The starting design is a 79-residue minibinder that lays a four-stranded sheet and its adjoining loops against a DUF6036 domain-containing protein from Actinomycetota.

Target sequence: MSREPGALDFYGLLRTLLEHDAEFVLIGGFALGFHGVPRGTKDVDIVPDPNPANMTRLWGALESLEASPVEHADRAFEGGNSAYDTRLGRLDLMPDVIGVESYEELRANAVKAELRELGRPIWIAGRDDLVTMKQEAGRPQDLIDVQALRMAEGLEE

Starting binder sequence: MTKKKFLDLVKKYKEKNKEVVEVEILEDEDEINAYFYDKNGEILVVFSYYDDGTFVAAFKGEWVFTFDYDDPDILILLQ

Folding the sequences together gives this model.
């Protein structure tokens, strides 16, 4: 599979985080995809474990990715949320994403995913948490995501 | 990819894919998303175009692919 300049390398990004033993939960468009909802995205969105040891490991991974902060990240991402351009694509760190009360709760509801391309499991936000996040965001496309998540749940029966 | 080429691709894909019954296009300040629906209202694929020229296709049952910006017709071959 050929890659274009500037293309997101989803598996490469996640693999780098895992190689640094970073703890996180995948959210956003790729998490929707796991739950059967097609959604285009060019960003990897994660909620990191906020403990200091994990954040140190995460910053090490970001350094190896040659990450640089995205302009206006604070305005588009309230609280401690931030975005980075990396050599493998865009990574969004969302510790304060609306609709998530705590990392602990998000992780407790998360789904463990075994992805062939990674060789190691990752944690993906649960369906109910994704619905909550999308309802809080409330844009037309987010409400389409909510409807699609509910339709995909019915098909899994 | 340009916006014109993106919209042309959306039109071509709908014409070539007989499972597609409806296309819904939502345009925001930074992106355009085209949702391709089947007869049951299920999303078959979403084509997304971003201001920086990035194109992404997210097919039902697959995660995400980034394709060659200069050859949007490659998506037809993935069907």
């Amino acid at each position: 599979m050929s890659r274009e300049p500037g293309a997101l390398d989803f598996y490469g990004l996640l693999r780098t985080l895992l190689e640094h033993d970073a703890e996180f939960v995948l959210i956003g468009g790729f998490a929707l995809g796991f739950h059967g909802v097609p959604r285009g995205t060019k960003d990897v969105d994660i909620v990191p474990d906020p403990n200091p040891a994990n954040m140190t490991r995460l910053w090490g991974a970001l350094e190896s990715l040659e990450a640089s902060p995205v302009e206006h990240a604070d305005r588009a991402f309230e609280g401690g949320n931030s975005a980075y351009d990396t050599r493998l694509g865009r990574l969004d760190l969302m510790p304060d994403v609306i609709g998530v009360e705590s990392y602990e709760e998000l992780r407790a509801n998360a789904v463990k995913a075994e992805l062939r391309e990674l060789g190691r499991p990752i944690w993906i936000a649960g369906r109910d948490d994704l619905v909550t996040m999308k309802q809080e965001a409330g844009r037309p496309q987010d409400l389409i995501d909510v409807q699609a998540l509910r339709m995909a749940e019915g098909l899994e029966e | 990819m340009t916006k014109k080429k993106f919209l042309d691709l959306v039109k071509k894909y709908k014409e070539k894919n007989k499972e597609v019954v409806e296309v819904e296009i939502l345009e925001d300040e930074d992106e355009i998303n085209a949702y391709f629906y089947d007869k049951n209202g299920e999303i078959l694929v979403v084509f997304s175009y971003y201001d920086d020229g990035t194109f992404v296709a997210a097919f039902k049952g697959e995660w995400v692919f980034t394709f060659d910006y200069d050859d949007p017709d490659i998506l037809i071959l993935l069907q």

The binder's first two strands meet a target helix bearing Pro140, Gln141 and Ile144. The other two cover the target loop from Pro38 to Lys42, with binder Asp52 forming a salt bridge to that lysine. Binder Trp63 reaches into a hydrophobic patch that includes target Phe10, Phe30 and Phe34. All structures and binding outcomes described here come from computation, and none has been measured.

The first trial puts phenylalanine in place of Tyr35 and serine in place of Tyr37. The former tyrosine rests on target Ile144, and the latter only grazes it. The pair is predicted to be neutral, so the starting design remains the current lead. Phe35 adds contact with target Arg39 and Gln141, while Ser37 has no lasting partner. Neither tyrosine appears essential.

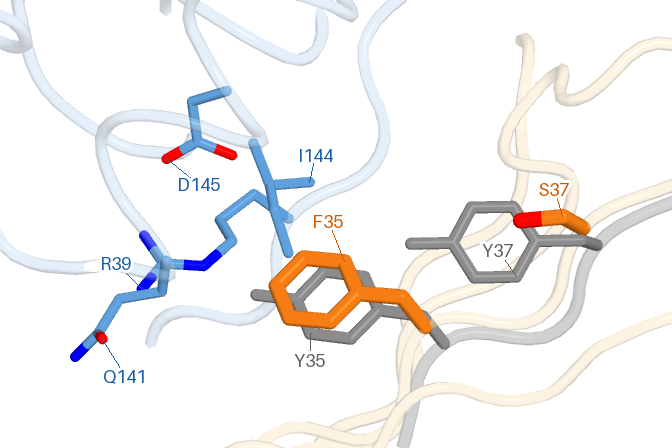
Phenylalanine in place of Tyr35 and serine in place of Tyr37 near target Arg39, Gln141 and Ile144, with old side chains gray, new ones orange and target residues blue. Dashes in these pictures mark polar contacts in a single prediction; the description keeps to bonds found in a majority of the models.

The second trial has arginine in place of Ile43, which lies against target Pro38, and leucine in place of Val64, which touches target Phe30. Predicted affinity increases, and this becomes the current lead. Arg43 forms a salt bridge with target Asp145 and hydrogen bonds to the backbone of Pro38 and Ile144, while Leu64 reaches target Phe10 and Tyr11. Arginine's polar contacts plausibly outweigh repulsion from nearby target Arg39, although either replacement could contribute.

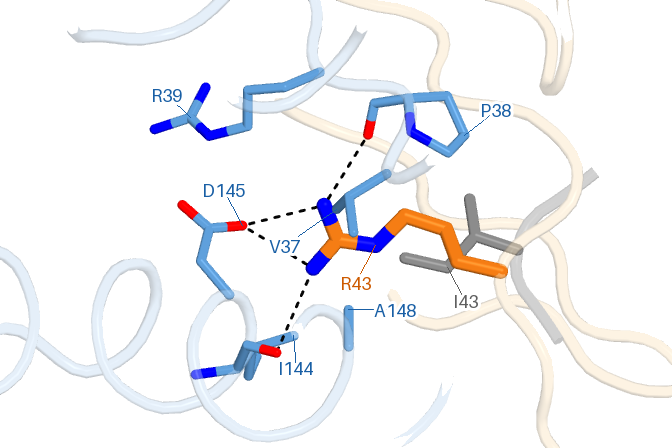
Arginine in place of Ile43, with target Pro38, Arg39, Ile144 and Asp145.

Next come asparagine in place of Asp52, the partner of target Lys42, and isoleucine in place of Ala58, which sits on target Pro38 and Arg39. The result is a large predicted loss, and neither is kept. The salt bridge disappears, and although Ile58 still touches the same residues, binder Thr54, Val56 and Lys60 lose hold of the target loop. The missing charge may be responsible, or the bulkier side chain may prop the sheet away.

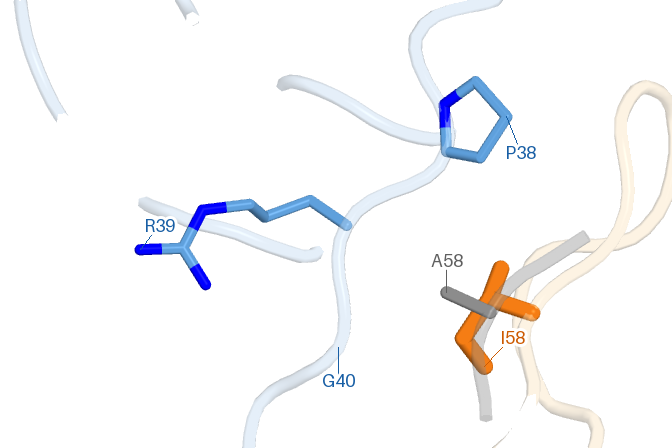
Isoleucine in place of Ala58, with target Pro38, Arg39 and Gly40.

The fourth trial combines phenylalanine in place of Tyr35, now just brushing target Gln141, with alanine in place of Val46, which contacts target Arg39. The variant is expected to be a stronger binder and becomes the current lead. Phe35 lies against target Arg39 and Ile144, and Ala46 against Pro38 and Arg39. Binder Asp28 gains a salt bridge to target Arg139, and binder Asn33 a hydrogen bond to Arg39. Since Phe35 was part of a neutral pair earlier, the smaller alanine may be letting the sheet settle, though the backgrounds differ.

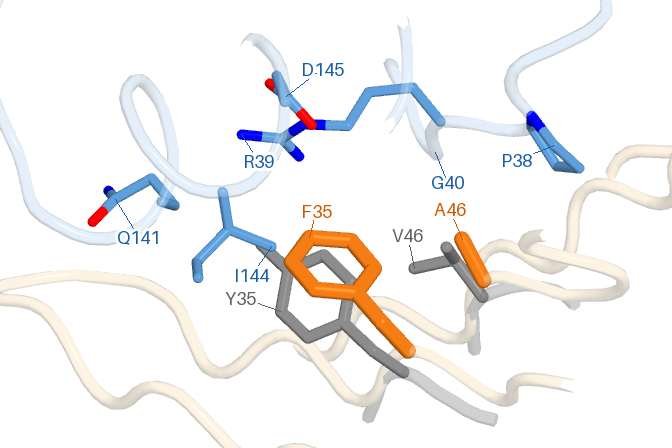
Alanine in place of Val46 and phenylalanine in place of Tyr35, with target Pro38, Arg39 and Ile144.

In the fifth trial, arginine stands in place of Asp28 and methionine in place of Asp52. Asp28 engages target Arg139 and Gln141, and Asp52 pairs with target Lys42. The combination is predicted to be severely damaging and is dropped. No reliable binding arrangement emerges, probably because both salt bridges are removed and a positive charge now faces Arg139.

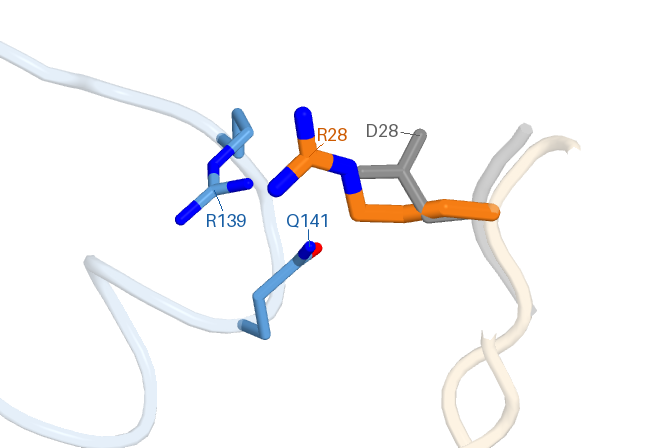
Arginine in place of Asp28, laid onto the earlier design's pose beside target Arg139 and Gln141.

The sixth trial introduces tryptophan in place of Asn33, which hydrogen bonds to target Arg39, and threonine in place of Val56, which covers target Gly40. Predicted affinity decreases sharply, and the current lead stands. The binder's position becomes uncertain, leaving no new contacts to interpret. The indole may be too large for its site, or threonine's hydroxyl may lack a partner against the glycine.

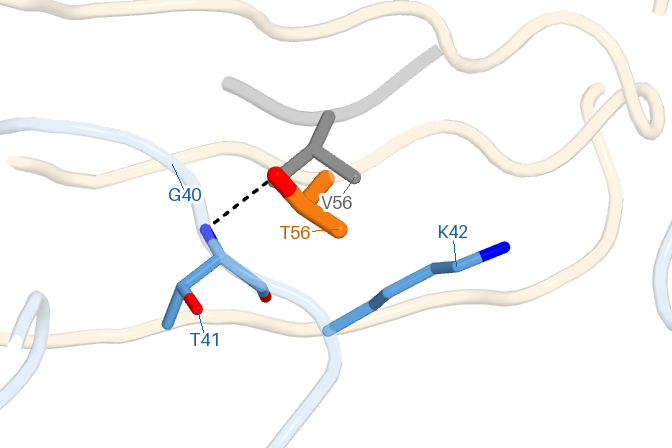
Threonine in place of Val56, with target Gly40, Thr41 and Lys42.

The seventh trial puts phenylalanine in place of Leu64, which touches target Phe10, Tyr11 and Phe30, and tryptophan in place of Tyr69, which has no consistent contact. The pair is predicted to be tolerated, without a gain, and is not adopted. Phe64 retains target Phe10 and Phe30, and Trp69 stays unengaged. Extra aromatic surface here seems to add little.

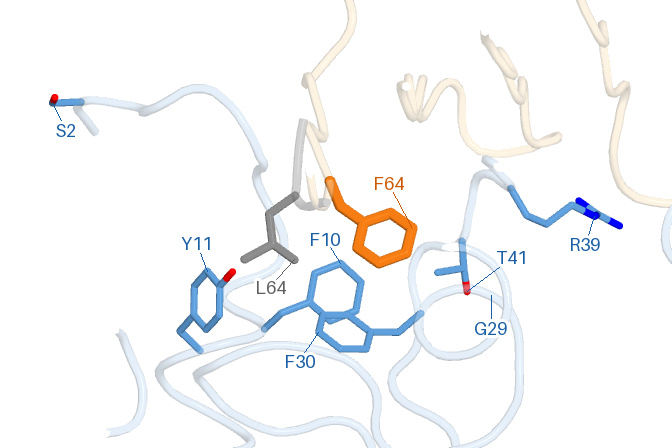
Phenylalanine in place of Leu64, with target Phe10, Tyr11 and Phe30.

Methionine in place of Tyr37, which skims target Ile144, is then paired with glutamate in place of Val56, over target Gly40. This variant is expected to be a far weaker binder and is discarded. It cannot be placed on the target with confidence. Because position 37 accepted serine earlier, suspicion falls on the glutamate, whose charge would be costly to bury against the loop.

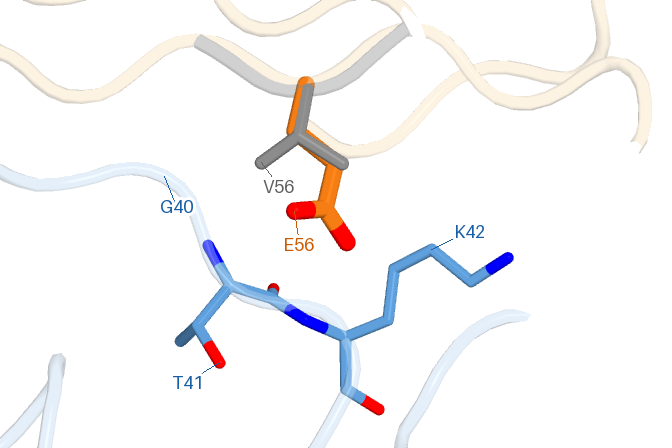
Glutamate in place of Val56, laid onto the earlier design's pose beside target Gly40, Thr41 and Lys42.

The ninth trial has isoleucine in place of Arg43 and alanine in place of Leu64. The arginine engages target Val37, Pro38 and Asp145, and the leucine meets the aromatic patch. The outcome is a predicted loss, so the current lead is retained. Ile43 keeps only the packing against Pro38, Ala64 makes glancing contacts, and binder Asn33 loses its hydrogen bond to target Arg39. Losing arginine's polar interactions is a likely cause, though the shortened residue 64 may share in it.

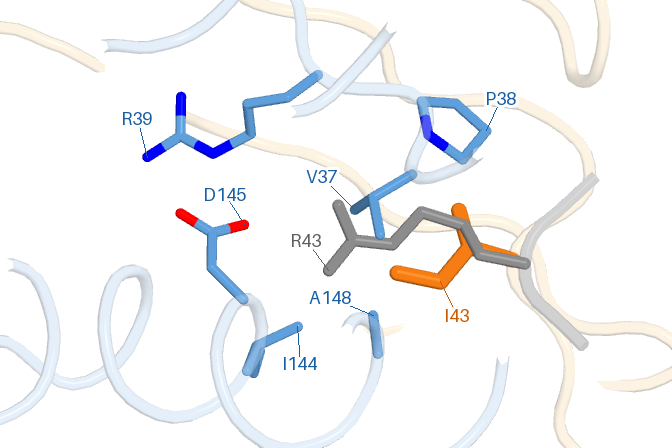
Isoleucine in place of Arg43, with target Val37, Pro38 and Asp145.

The tenth trial sets phenylalanine in place of Arg43, the partner of target Asp145, and isoleucine in place of Val56, on target Gly40. Together they are predicted to be strongly deleterious and are not kept. No dependable complex results. Phenylalanine can supply neither arginine's charge nor its side-chain hydrogen bonds, and isoleucine may crowd the close approach to the glycine.

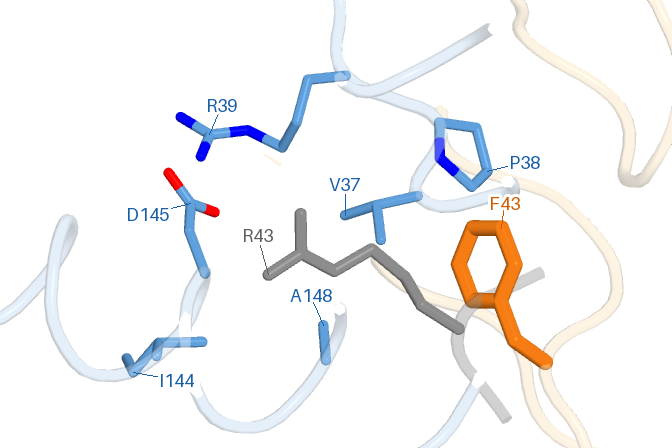
Phenylalanine in place of Arg43, with target Val37, Pro38 and Asp145.

Phenylalanine in place of Arg43 recurs in the eleventh trial, alongside isoleucine in place of Glu42, which leans on target Leu155. Predicted affinity decreases steeply, and the current lead is unchanged. Again the binding geometry is unresolved. The replacement shared with the previous trial is the likelier cause, perhaps because a rigid ring fits poorly between the target's loop and helix.

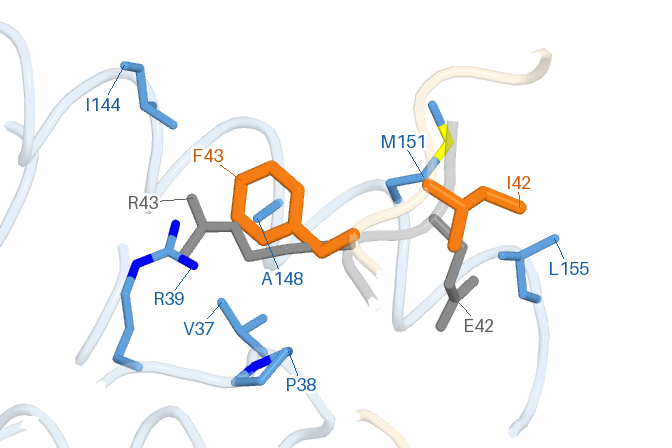
Phenylalanine in place of Arg43 and isoleucine in place of Glu42, with target Pro38, Ile144, Met151 and Leu155.

The twelfth trial uses tryptophan in place of Glu24, at the edge of target Ile144, and lysine in place of Arg43, which links target Pro38 and Asp145. A large predicted loss follows, and both are set aside. Without a trustworthy pose, the cause stays open. Lysine keeps the charge but may lack the reach and hydrogen-bonding geometry of arginine, or the tryptophan may obstruct the helix.

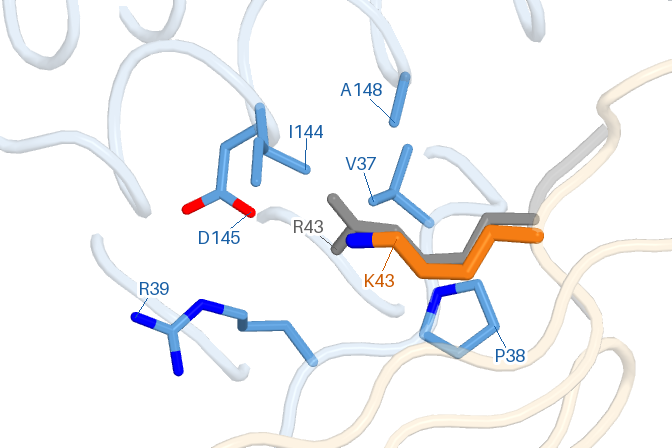
Lysine in place of Arg43, with target Pro38, Arg39 and Asp145.

The thirteenth trial brings glutamine in place of Leu64, on target Phe10, Tyr11 and Phe30, and histidine in place of Phe67, which has no persistent contact. The pair is predicted to be neutral and is not carried forward. Neither new residue holds on to the target, which suggests that the packing of Leu64 is dispensable and that Arg43 mattered more in the second and ninth trials.

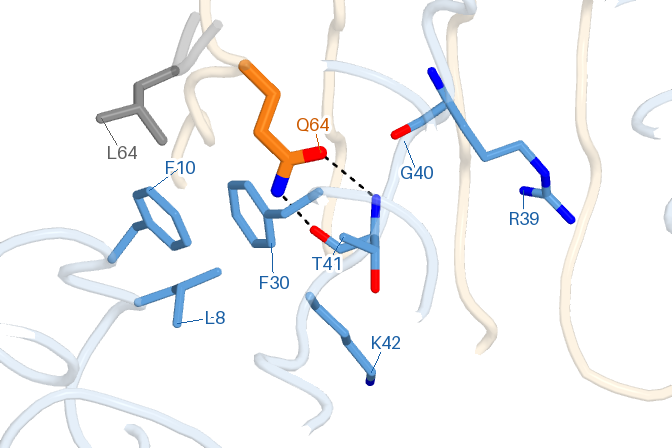
Glutamine in place of Leu64, with target Phe10 and Phe30.

In the fourteenth trial, methionine in place of Leu26 accompanies lysine in place of Glu31. The binder's leucine rests on target Gln141 and Ile144, while the glutamate lightly touches target Arg39 and Gln141. The variant is expected to be a much weaker binder and is dropped. The binder shifts, with Met26 disengaged, Lys31 just reaching target Gly40, and Phe35 parted from Ile144. Flexible methionine may anchor the helix less well, or target Arg39 may repel the lysine.

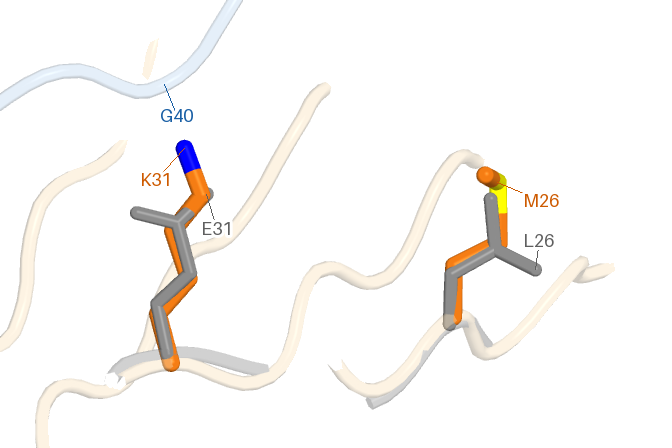
Methionine in place of Leu26 and lysine in place of Glu31, with the old binder laid onto the new pose and target Gly40 drawn.

The fifteenth trial puts tryptophan in place of Phe35, against target Arg39 and Ile144, and isoleucine in place of Leu64, on the aromatic patch. Predicted affinity is essentially unchanged, and the current lead stays. Trp35 adds target Gln141, Ile64 keeps only target Phe30, and the binder loses the links from Asp28 to target Arg139 and from Asn33 to Arg39. Added packing may be offset by lost polar contacts.

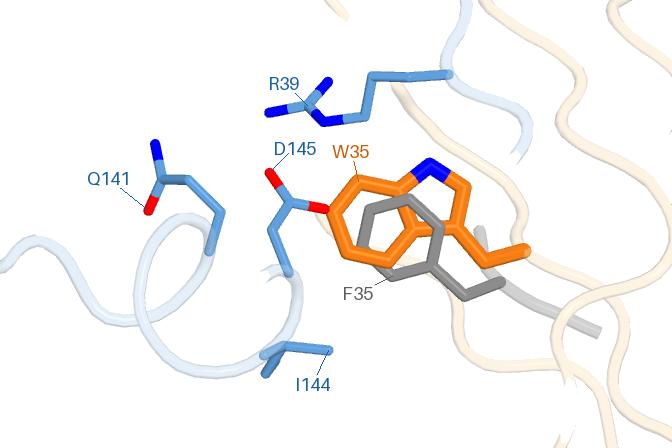
Tryptophan in place of Phe35, with target Arg39, Gln141 and Ile144.

The sixteenth trial has lysine in place of Asp30, which lacks a stable contact, and leucine in place of Lys60, which touches target Pro38 and hydrogen bonds to the backbone of Gly36. The pair is predicted to be beneficial and gives the new current lead. Leu60 trades the hydrogen bond for packing across Gly36 and Pro38, while Lys30 grazes target Asp74. Leucine is probably cheaper to bury than lysine, though weak attraction to Asp74 may also help.

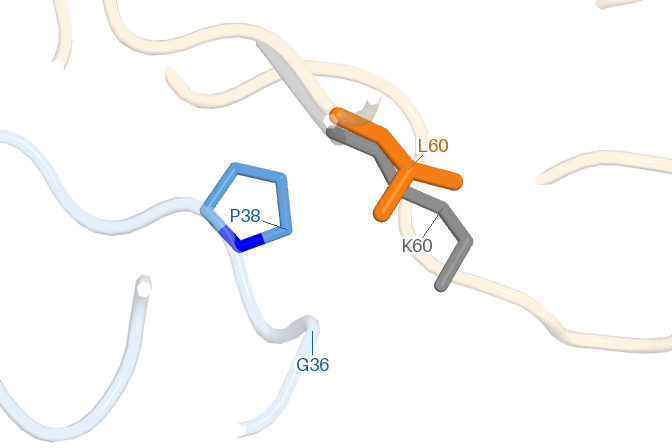
Leucine in place of Lys60, with target Gly36 and Pro38.

The seventeenth trial pairs isoleucine in place of Glu42, on target Leu155, with arginine in place of Thr66, which has no regular partner. The replacements are predicted to be tolerated but bring no gain and are not kept. Ile42 spans target Met151 and Leu155, while Arg66 remains free. This tolerance further implicates Phe43 in the eleventh trial.

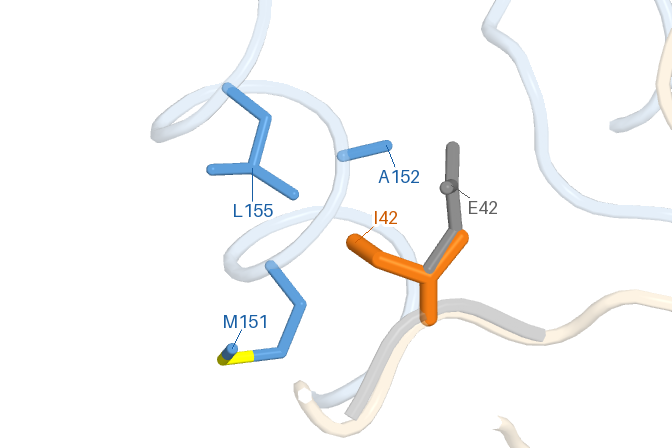
Isoleucine in place of Glu42, with target Met151, Ala152 and Leu155.

The eighteenth trial repeats isoleucine in place of Glu42, beside target Leu155, with phenylalanine in place of Tyr50, which lies along target Lys42 and hydrogen bonds to the backbone of Gly40. The effect is predicted to be neutral, and the current lead holds. Ile42 again adds target Met151, Phe50 contacts target Thr41 and Lys42, and binder Glu31 gains a salt bridge to target Arg39. The tyrosine hydroxyl seems either dispensable or compensated.

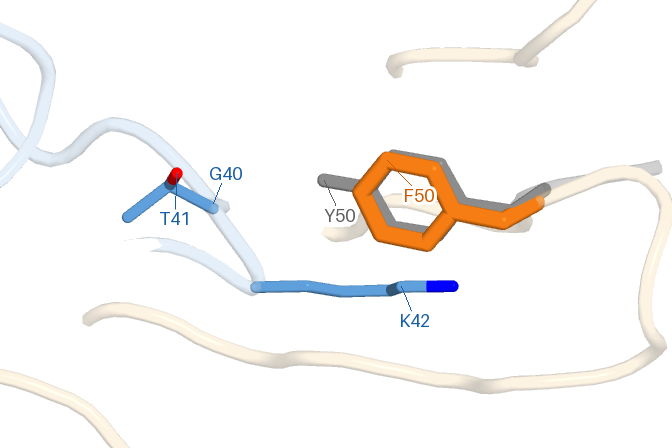
Phenylalanine in place of Tyr50, with target Gly40, Thr41 and Lys42.

The best design overall is that of the sixteenth trial, carrying Lys30, Phe35, Arg43, Ala46, Leu60 and Leu64. It is expected to be a far stronger binder than the start, and its interface is modelled with confidence.

Final binder sequence: MTKKKFLDLVKKYKEKNKEVVEVEILEDEKEINAFFYDKNGERLVAFSYYDDGTFVAAFLGEWLFTFDYDDPDILILLQ

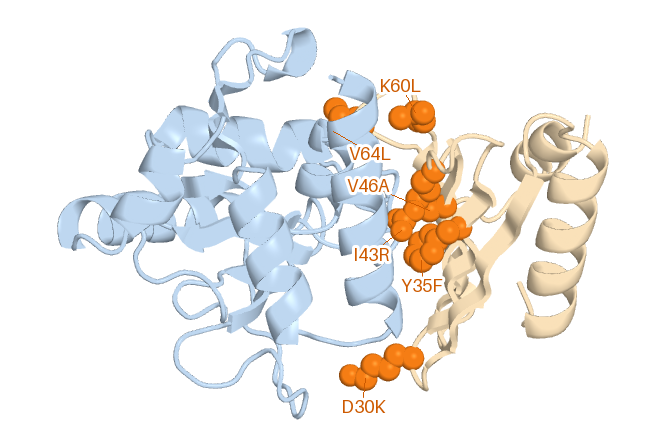
The whole final complex, with the target pale blue, the binder pale orange and side chains that differ from the start as orange spheres.

The predictions favor a binder that fits closely over the target loop from Gly36 to Lys42, with small side chains at binder positions 46 and 58, valine at 56 and leucine at 60. Against the target helix they favor leucine at 26 and an aromatic ring at 35. Complementary charges surround this packing, with binder Arg43 facing target Asp145, and binder Asp28 and Asp52 facing target Arg139 and Lys42. Binder Trp63 occupies the hydrophobic patch in both the starting and final designs, but is never varied. Binder positions 42 and 64 appear permissive, and added hydrophobic bulk there brings no predicted gain.

Because replacements come in pairs, individual liabilities are inferred. With that caution, the predictions argue against giving up the binder's Arg43 or Leu26, removing the acids at 28 and 52, putting a positive charge at 28 or 31, enlarging residue 33 or 58, or making residue 56 larger or more polar.